# Side-chain replacements in a nanobody against a nicotinamidase-related amidase

The starting design was a 116-residue nanobody (VHH) directed at a nicotinamidase-related amidase from the Terrabacteria group. All structures and binding effects described here were predicted by computation, and none was measured.

Target sequence: MNVALLIIDVQEAFIGDRKGEKEYYNTFEYINETAALFRKANKPVIVIRDIEGGNDDTFQNVEELVTQDSDIEVLKVFSNSFWKTDLEEILKEKNVDFVVLCGNAAEYCVIATYNGAIERGFGAAMLQHGIFACHPSGLMDIYNNRSLISFEVISHMLRNC

Starting nanobody, numbered sequentially rather than by an antibody scheme: QLQLVESGGGLVQAGGSMRLSCAASGTITGFLLGWHRQAPGKQRELVAKIASTVTYYDDSVKGRFTISRDNTKNTVYLQMNSLKVEDTAVYYCAALWVGKDRREYWGQGTQVTVSS

Structure prediction before any mutation:
């Protein structure tokens, strides 16, 4: 199984105002540690930014997201990260057949990208504790109704094959 | 429905200072907040915007204008220093929800006139 991590829309304009929330830093801990596992296993980490509203400093990723030069950037203007982007081509070139999704927001770009992946023949799972929701009920809806994967399972799966 | 009301505009001499305030009828948490201006015969243009603590300024106002927000008072401010005649415009407060159910709220504007 060739996996990639998709980190969706963790940008100042969307979530920067949430830095006072307890779960903000915990969520980034899961995102960053999972990304580190993927990089160590030589699996793609793809950082997606929504630039529909602009591409100035207010639309950059929050500083709490740890990135590396080896990460791949995808810019989008729609909720579905596959729509009118190179994401599908990038994943196919890297022989990826399964994507792990994290980031913002459960009700919008995360679920839209999940469905986009499934409809294109990729397997997909949401990273447990790695997703921001606009409302608590939005997080519960995706956890109850979509494929979910924990950091611990990912860690075991990526260790030495 | 979020309502925005600007205040603090008026007449000021070049080189002077002025502070604009924008009061919101509800929470501004989660919004990208900004100030725009429209000079006579020109299109409305972005002056400054703020996402939490990260700011963006048009080059014509960098170093002279400061945007800030107070989420507890549902208010956004524009401190304008070293004012120039070219800053004369109607200034509009904006609150933008830039998610996929995009929503835009605008004030009615406040006149700023800079005399030489």

The nanobody's three binding loops, CDR1 to CDR3, sat on a largely acidic surface. Binder Thr29, Gly30, Ser52 and framework Arg69 gathered around target Asp17, while binder Lys49, Val54 and Tyr56 lay along target Asp56 to Thr58. In CDR3, Val98 rested on target Phe14 and Phe59, and Lys100 formed salt bridges with target Asp50 and Glu52.

Each design was made from, and compared with, the best one so far, called the baseline.

## CDR2 and the surface around target Asp17

In terms of binding the target, S52Q/R102K was predicted to make the nanobody inferior to the baseline. In CDR2, Ser52 had lain against target Gly16 and Asp17, hydrogen bonding to the Gly16 backbone, whereas CDR3 Arg102 had only grazed target Glu52. The design could not be placed reliably, so its new contacts were unknown.

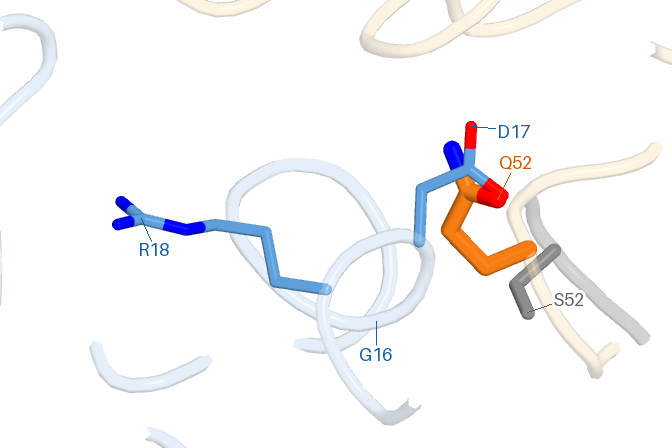
S52Q laid onto the baseline pose near target Gly16, Asp17 and Arg18, with the old side chain gray, the new one orange and target residues blue. Each close-up shows one of several predicted models, with close polar atoms joined by dashes; the text follows the consensus of the predictions, so the two can differ.

Predicted affinity following S52L/V54A decreased relative to the baseline. No dependable pose emerged, but leucine lacks serine's hydrogen-bonding hydroxyl, and alanine offers less surface than binder Val54 had presented to target Glu12, Asp57 and Thr58. Either change could have contributed.

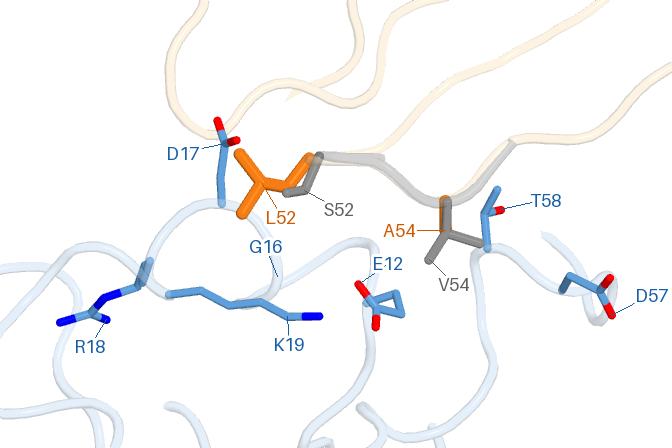
S52L/V54A laid onto the baseline pose near target Glu12, Gly16, Asp17, Asp57 and Thr58.

When the binder took on S52R/R102Y, the computed result was a loss of binding. Arginine might seem a natural partner for target Asp17, but its length may have been awkward where serine had approached the target backbone. The pose was too uncertain to check this.

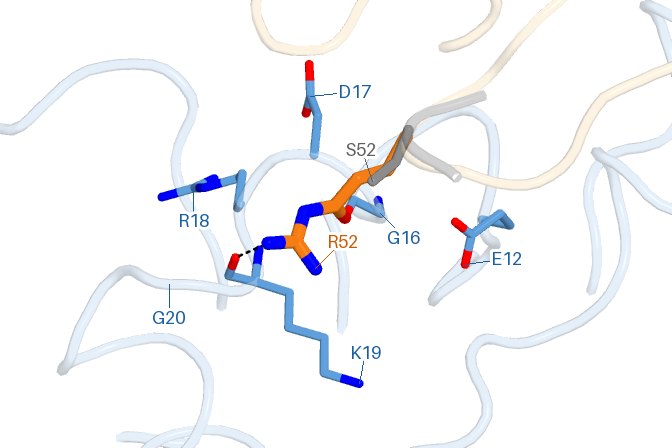
S52R beside target Glu12 and Gly16 to Gly20.

Due to T29Q/V54G, the modelled interaction was undermined. CDR1 Thr29 had rested against target Asp17, and glycine removed the Val54 side chain from the binder altogether. Lost packing or a looser CDR2 was plausible, although no trustworthy placement was obtained.

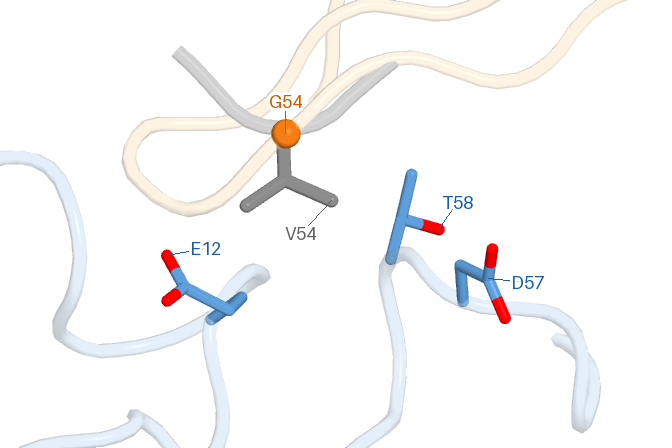
V54G laid onto the baseline pose near target Glu12, Asp57 and Thr58.

S52R/D101F was expected to make the nanobody a poorer binder than the baseline. CDR3 Asp101 had only brushed target Tyr108, and the new pose was unresolved. Arginine at binder position 52 had now fared poorly with two different partners, which cast suspicion on it without isolating it.

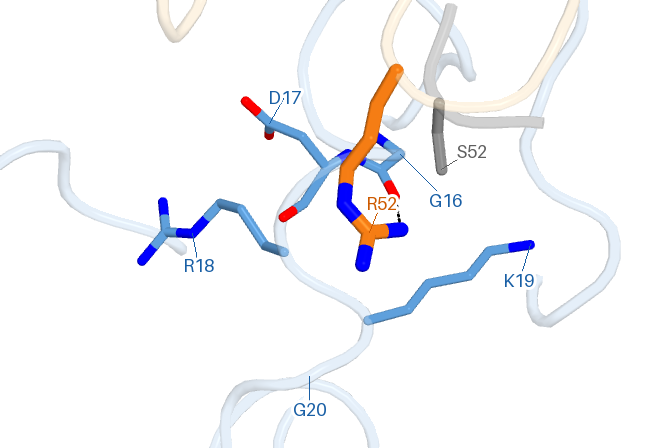
S52R beside target Gly16 to Gly20.

## CDR3 and the aromatic patch

Following W97Y/D101P, predicted affinity increased, and this design became the baseline. Neither tryptophan nor tyrosine at binder position 97 held a steady target contact, and Pro101 gave up aspartate's marginal one with target Tyr108. Binder Ala51 and Val98 also drew away from target Thr58 and Phe59, respectively. The contacts did not explain the gain, though proline may have stiffened CDR3 in a useful shape.

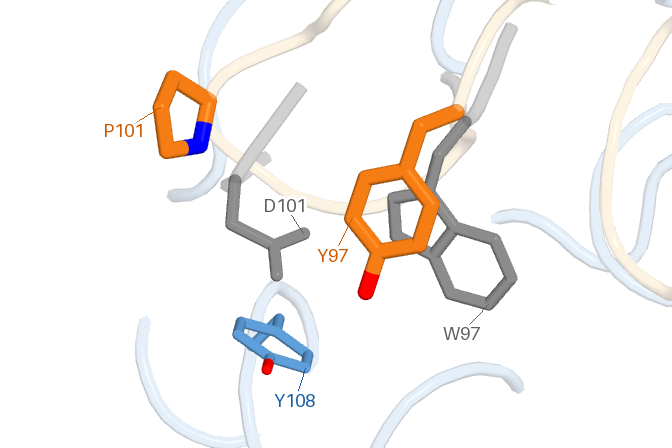
W97Y/D101P shown with target Tyr108.

When the binder took on V98T/G99Y, the result was a large predicted improvement in binding. Gly99 had made no lasting contact, but Tyr99 lay against target Phe14, Asn104, Tyr108 and Cys134 and hydrogen bonded to Asn104 and the Phe14 backbone. Binder Thr98 kept target Phe14 and added Phe59, while binder Ala51 regained target Thr58. A ring with a polar tip presumably suited this partly aromatic, partly polar site. Both replacements were carried into the baseline.

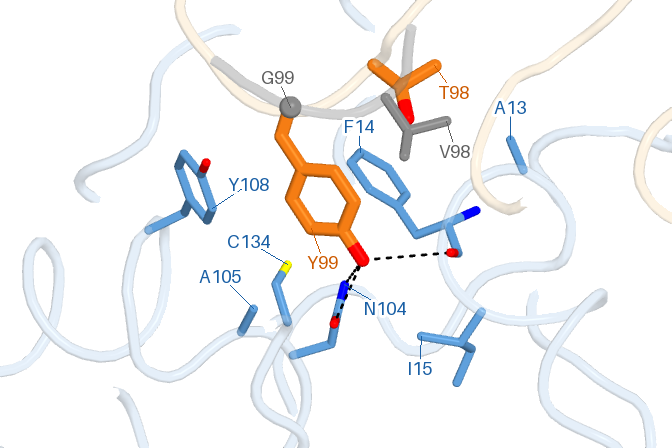
V98T/G99Y among target Phe14, Asn104, Tyr108 and Cys134.

Due to L32N/L96Q, the computed interaction was severely undermined. CDR1 Leu32 had covered target Thr58 and Phe59, and CDR3 Leu96 had skimmed target Gly53 and Phe59. No reliable pose remained, but polar amides were probably poor substitutes for leucines beside a phenyl ring.

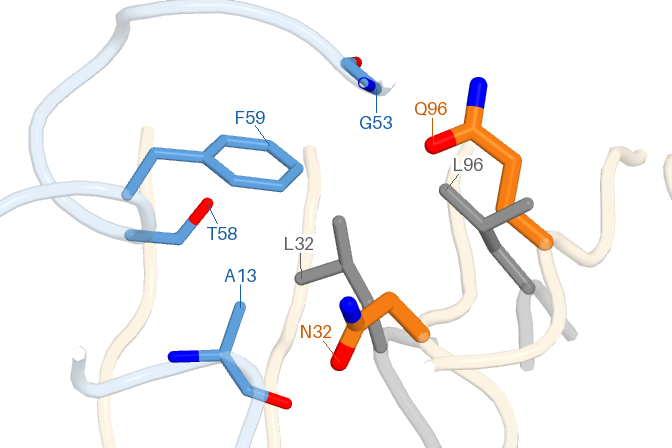
L32N/L96Q near target Ala13, Gly53, Thr58 and Phe59.

In predicted binding, S52Q/T98L left the nanobody on par with the baseline, which was retained. Binder Leu98 added target Ala13 to the contacts with Phe14 and Phe59. Binder Gln52 stayed against target Gly16 and Asp17 without serine's hydrogen bond. The salt bridge from binder Arg69 to target Asp17 also disappeared, as did the contacts of binder Lys100 with target Val77 and Phe78. Gains and losses may have cancelled, and Ser52 was evidently not indispensable here.

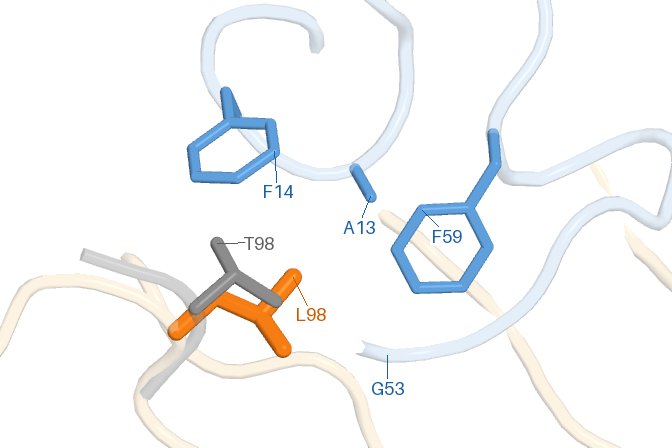
T98L near target Ala13, Phe14, Gly53 and Phe59.

## The site at target Asn104 and the flanking loops

Modelled affinity following L32I/Y99Q decreased sharply. Binder Gln99 still reached target Tyr108 and Cys134 but lost the packing and hydrogen bonds with Phe14 and Asn104, suggesting that a flexible amide could not stand in for tyrosine. Binder Ile32 also traded target Thr58 for Ala13, and binder Arg69 lost its salt bridge, so the cause may have been shared.

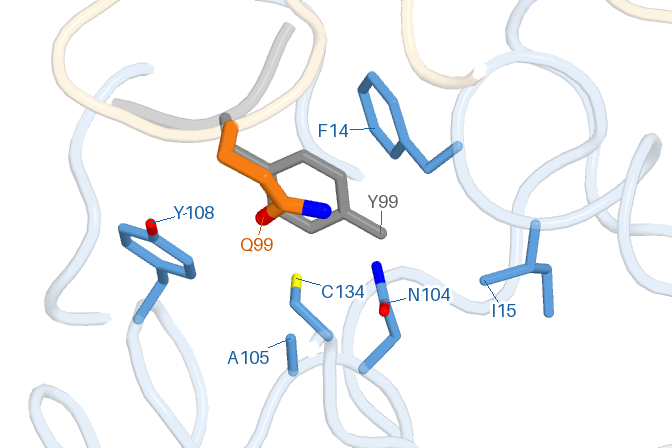
Y99Q among target Phe14, Asn104, Tyr108 and Cys134.

With I28D/T29V, the calculations gave essentially no change in binding, and neither replacement was kept. Binder position 28 remained at the fringe of target Asp17, while Val29 left that residue and just reached target Cys134. Binder Gly30 lost its backbone hydrogen bond to target Asp17 as packing shifted elsewhere. This edge of CDR1 appeared fairly tolerant.

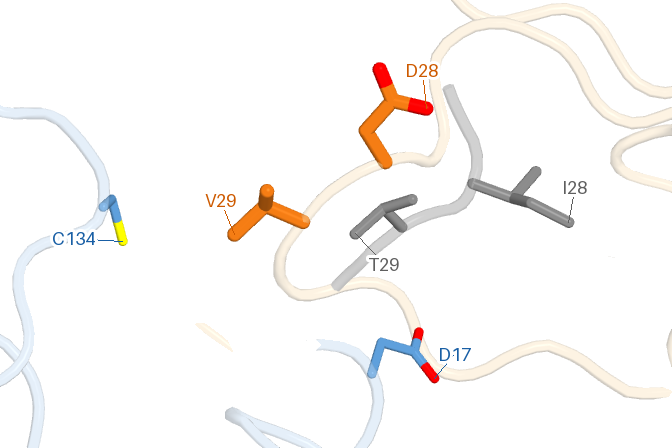
I28D/T29V shown with target Asp17 and Cys134.

Due to Y56F/Y99L, the predicted interaction was greatly weakened. Binder Phe56 lay against target Asp56 as tyrosine had. Binder Leu99 retained only target Tyr108 and Cys134 and formed no hydrogen bonds, so hydrophobic bulk alone seemed insufficient there.

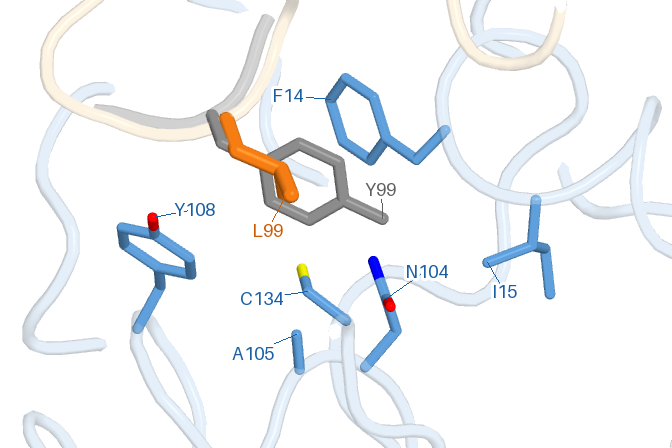
Y99L among target Phe14, Asn104, Tyr108 and Cys134.

Y97F/Y99F was predicted to make the nanobody far inferior to the baseline. Either ring at binder position 97 only brushed target Tyr108. Binder Phe99 preserved tyrosine's packing partners but lost the hydrogen bonds to target Asn104 and the Phe14 backbone. This pointed to the Tyr99 hydroxyl, although the binder also lost the Tyr97 hydroxyl, and its Thr98 and Lys100 lost contacts with target Phe59 and Val77.

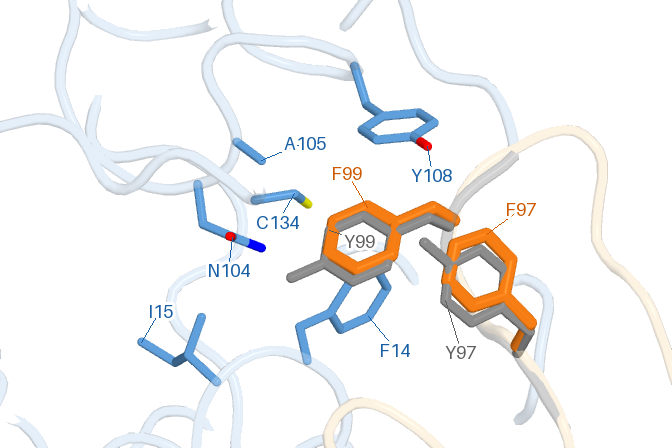
Y97F/Y99F near target Phe14, Asn104, Tyr108 and Cys134.

## Target Asp56, Phe59 and their neighbours

Computed affinity following Y56L/L96P decreased. Binder Leu56 still met target Asp56, but Pro96 lost leucine's faint contacts with target Gly53 and Phe59. Binder Thr98 left both target phenylalanines, and binder Tyr99 lost its bond to the target backbone. Proline at this position may have distorted CDR3.

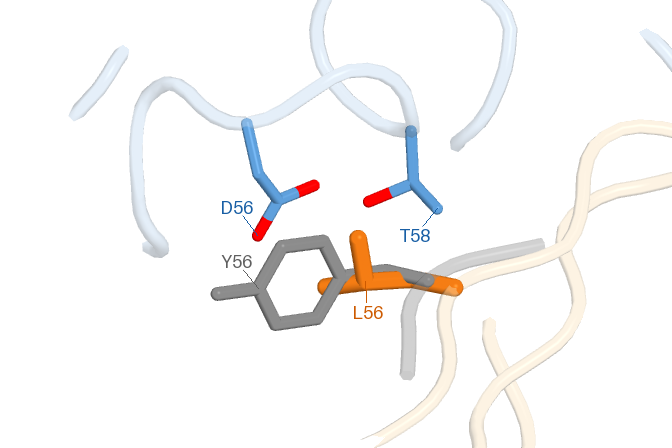
Y56L beside target Asp56 and Thr58.

When the binder took on T29S/T98W, the result was a large predicted loss of binding. Ser29 kept only a tenuous contact with target Asp17. Binder Trp98 added target Gly53 to Phe14 and Phe59, but binder Lys100 lost its hydrogen bond to the backbone of target Val77. The bulky ring may have disturbed the loop, though the contacts hardly explained so large a loss.

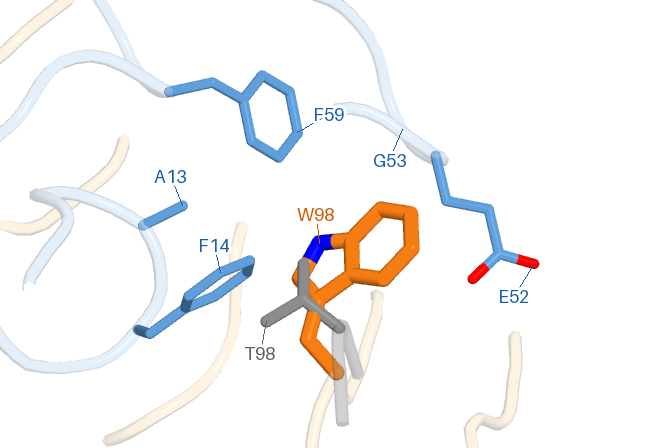
T98W near target Phe14, Glu52, Gly53 and Phe59.

Due to Y56N/Y97E, the modelled interaction was strongly undermined. Binder Asn56 stayed on target Asp56, while Glu97 lost tyrosine's light touch on target Tyr108. Binder Tyr99 parted from target Phe14, and binder Thr98 from target Phe59. An added negative charge near an acidic surface may have displaced CDR3.

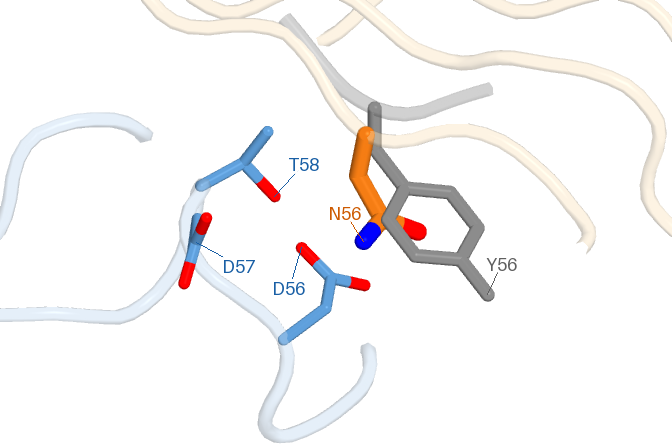
Y56N beside target Asp56, Asp57 and Thr58.

V54H/T98Y was expected to make the nanobody a far poorer binder than the baseline. Rings replaced compact side chains facing target Glu12, Asp57 and Thr58 at one position and Phe14 and Phe59 at the other. Crowding was a possible cause, but the complex could not be modelled with confidence.

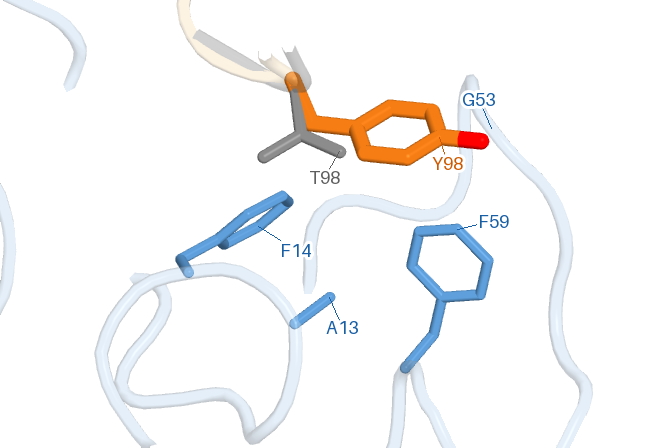
T98Y near target Ala13, Phe14, Gly53 and Phe59.

Predicted affinity following T98W/Y99H decreased. Binder Trp98 again added target Gly53, while His99 kept target Tyr108 and Cys134 but lost Phe14, Asn104 and the hydrogen bonds. The contacts did not explain why the decline was milder than in other designs that introduced Trp98 or replaced Tyr99.

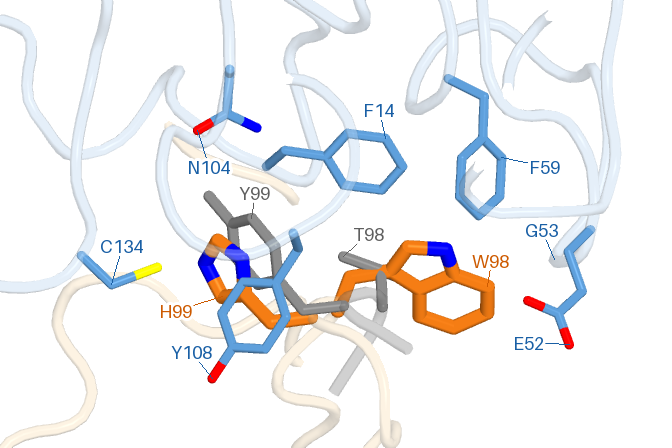
T98W/Y99H among target Phe14, Gly53, Phe59, Asn104, Tyr108 and Cys134.

## The interface as a whole

The best design overall carried W97Y/V98T/G99Y/D101P. It was predicted to bind far better than the starting design, and its interface was modelled with moderate confidence.

Final sequence: QLQLVESGGGLVQAGGSMRLSCAASGTITGFLLGWHRQAPGKQRELVAKIASTVTYYDDSVKGRFTISRDNTKNTVYLQMNSLKVEDTAVYYCAALYTYKPRREYWGQGTQVTVSS

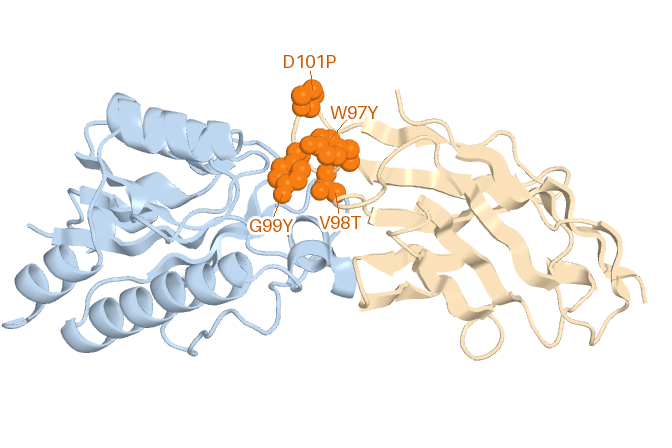
The whole final complex, with the target pale blue, the binder pale orange and the side chains that differ from the start as orange spheres.

Because replacements came in pairs, preferences at single positions remained inferences. The predictions most clearly favored tyrosine at binder position 99, its ring against target Phe14, Asn104, Tyr108 and Cys134 and its hydroxyl available for hydrogen bonds. They favored flanking it with a modestly sized residue at 98, threonine or leucine, in a loop containing Tyr97 and Pro101. The best design also retained hydrophobic Leu32 and Val54, small polar Ser52 and aromatic Tyr56. Its Lys49, Arg69 and Lys100, never varied, supplied positive charge opposite the target's acidic residues.

The predictions disfavored designs that gave the binder large rings at 98, proline at 96, glutamate at 97, polar amides at 32 and 96, or arginine at 52. They likewise disfavored every design that replaced binder Val54, Tyr56 or Tyr99, even when the tyrosine gave way to something as similar as phenylalanine.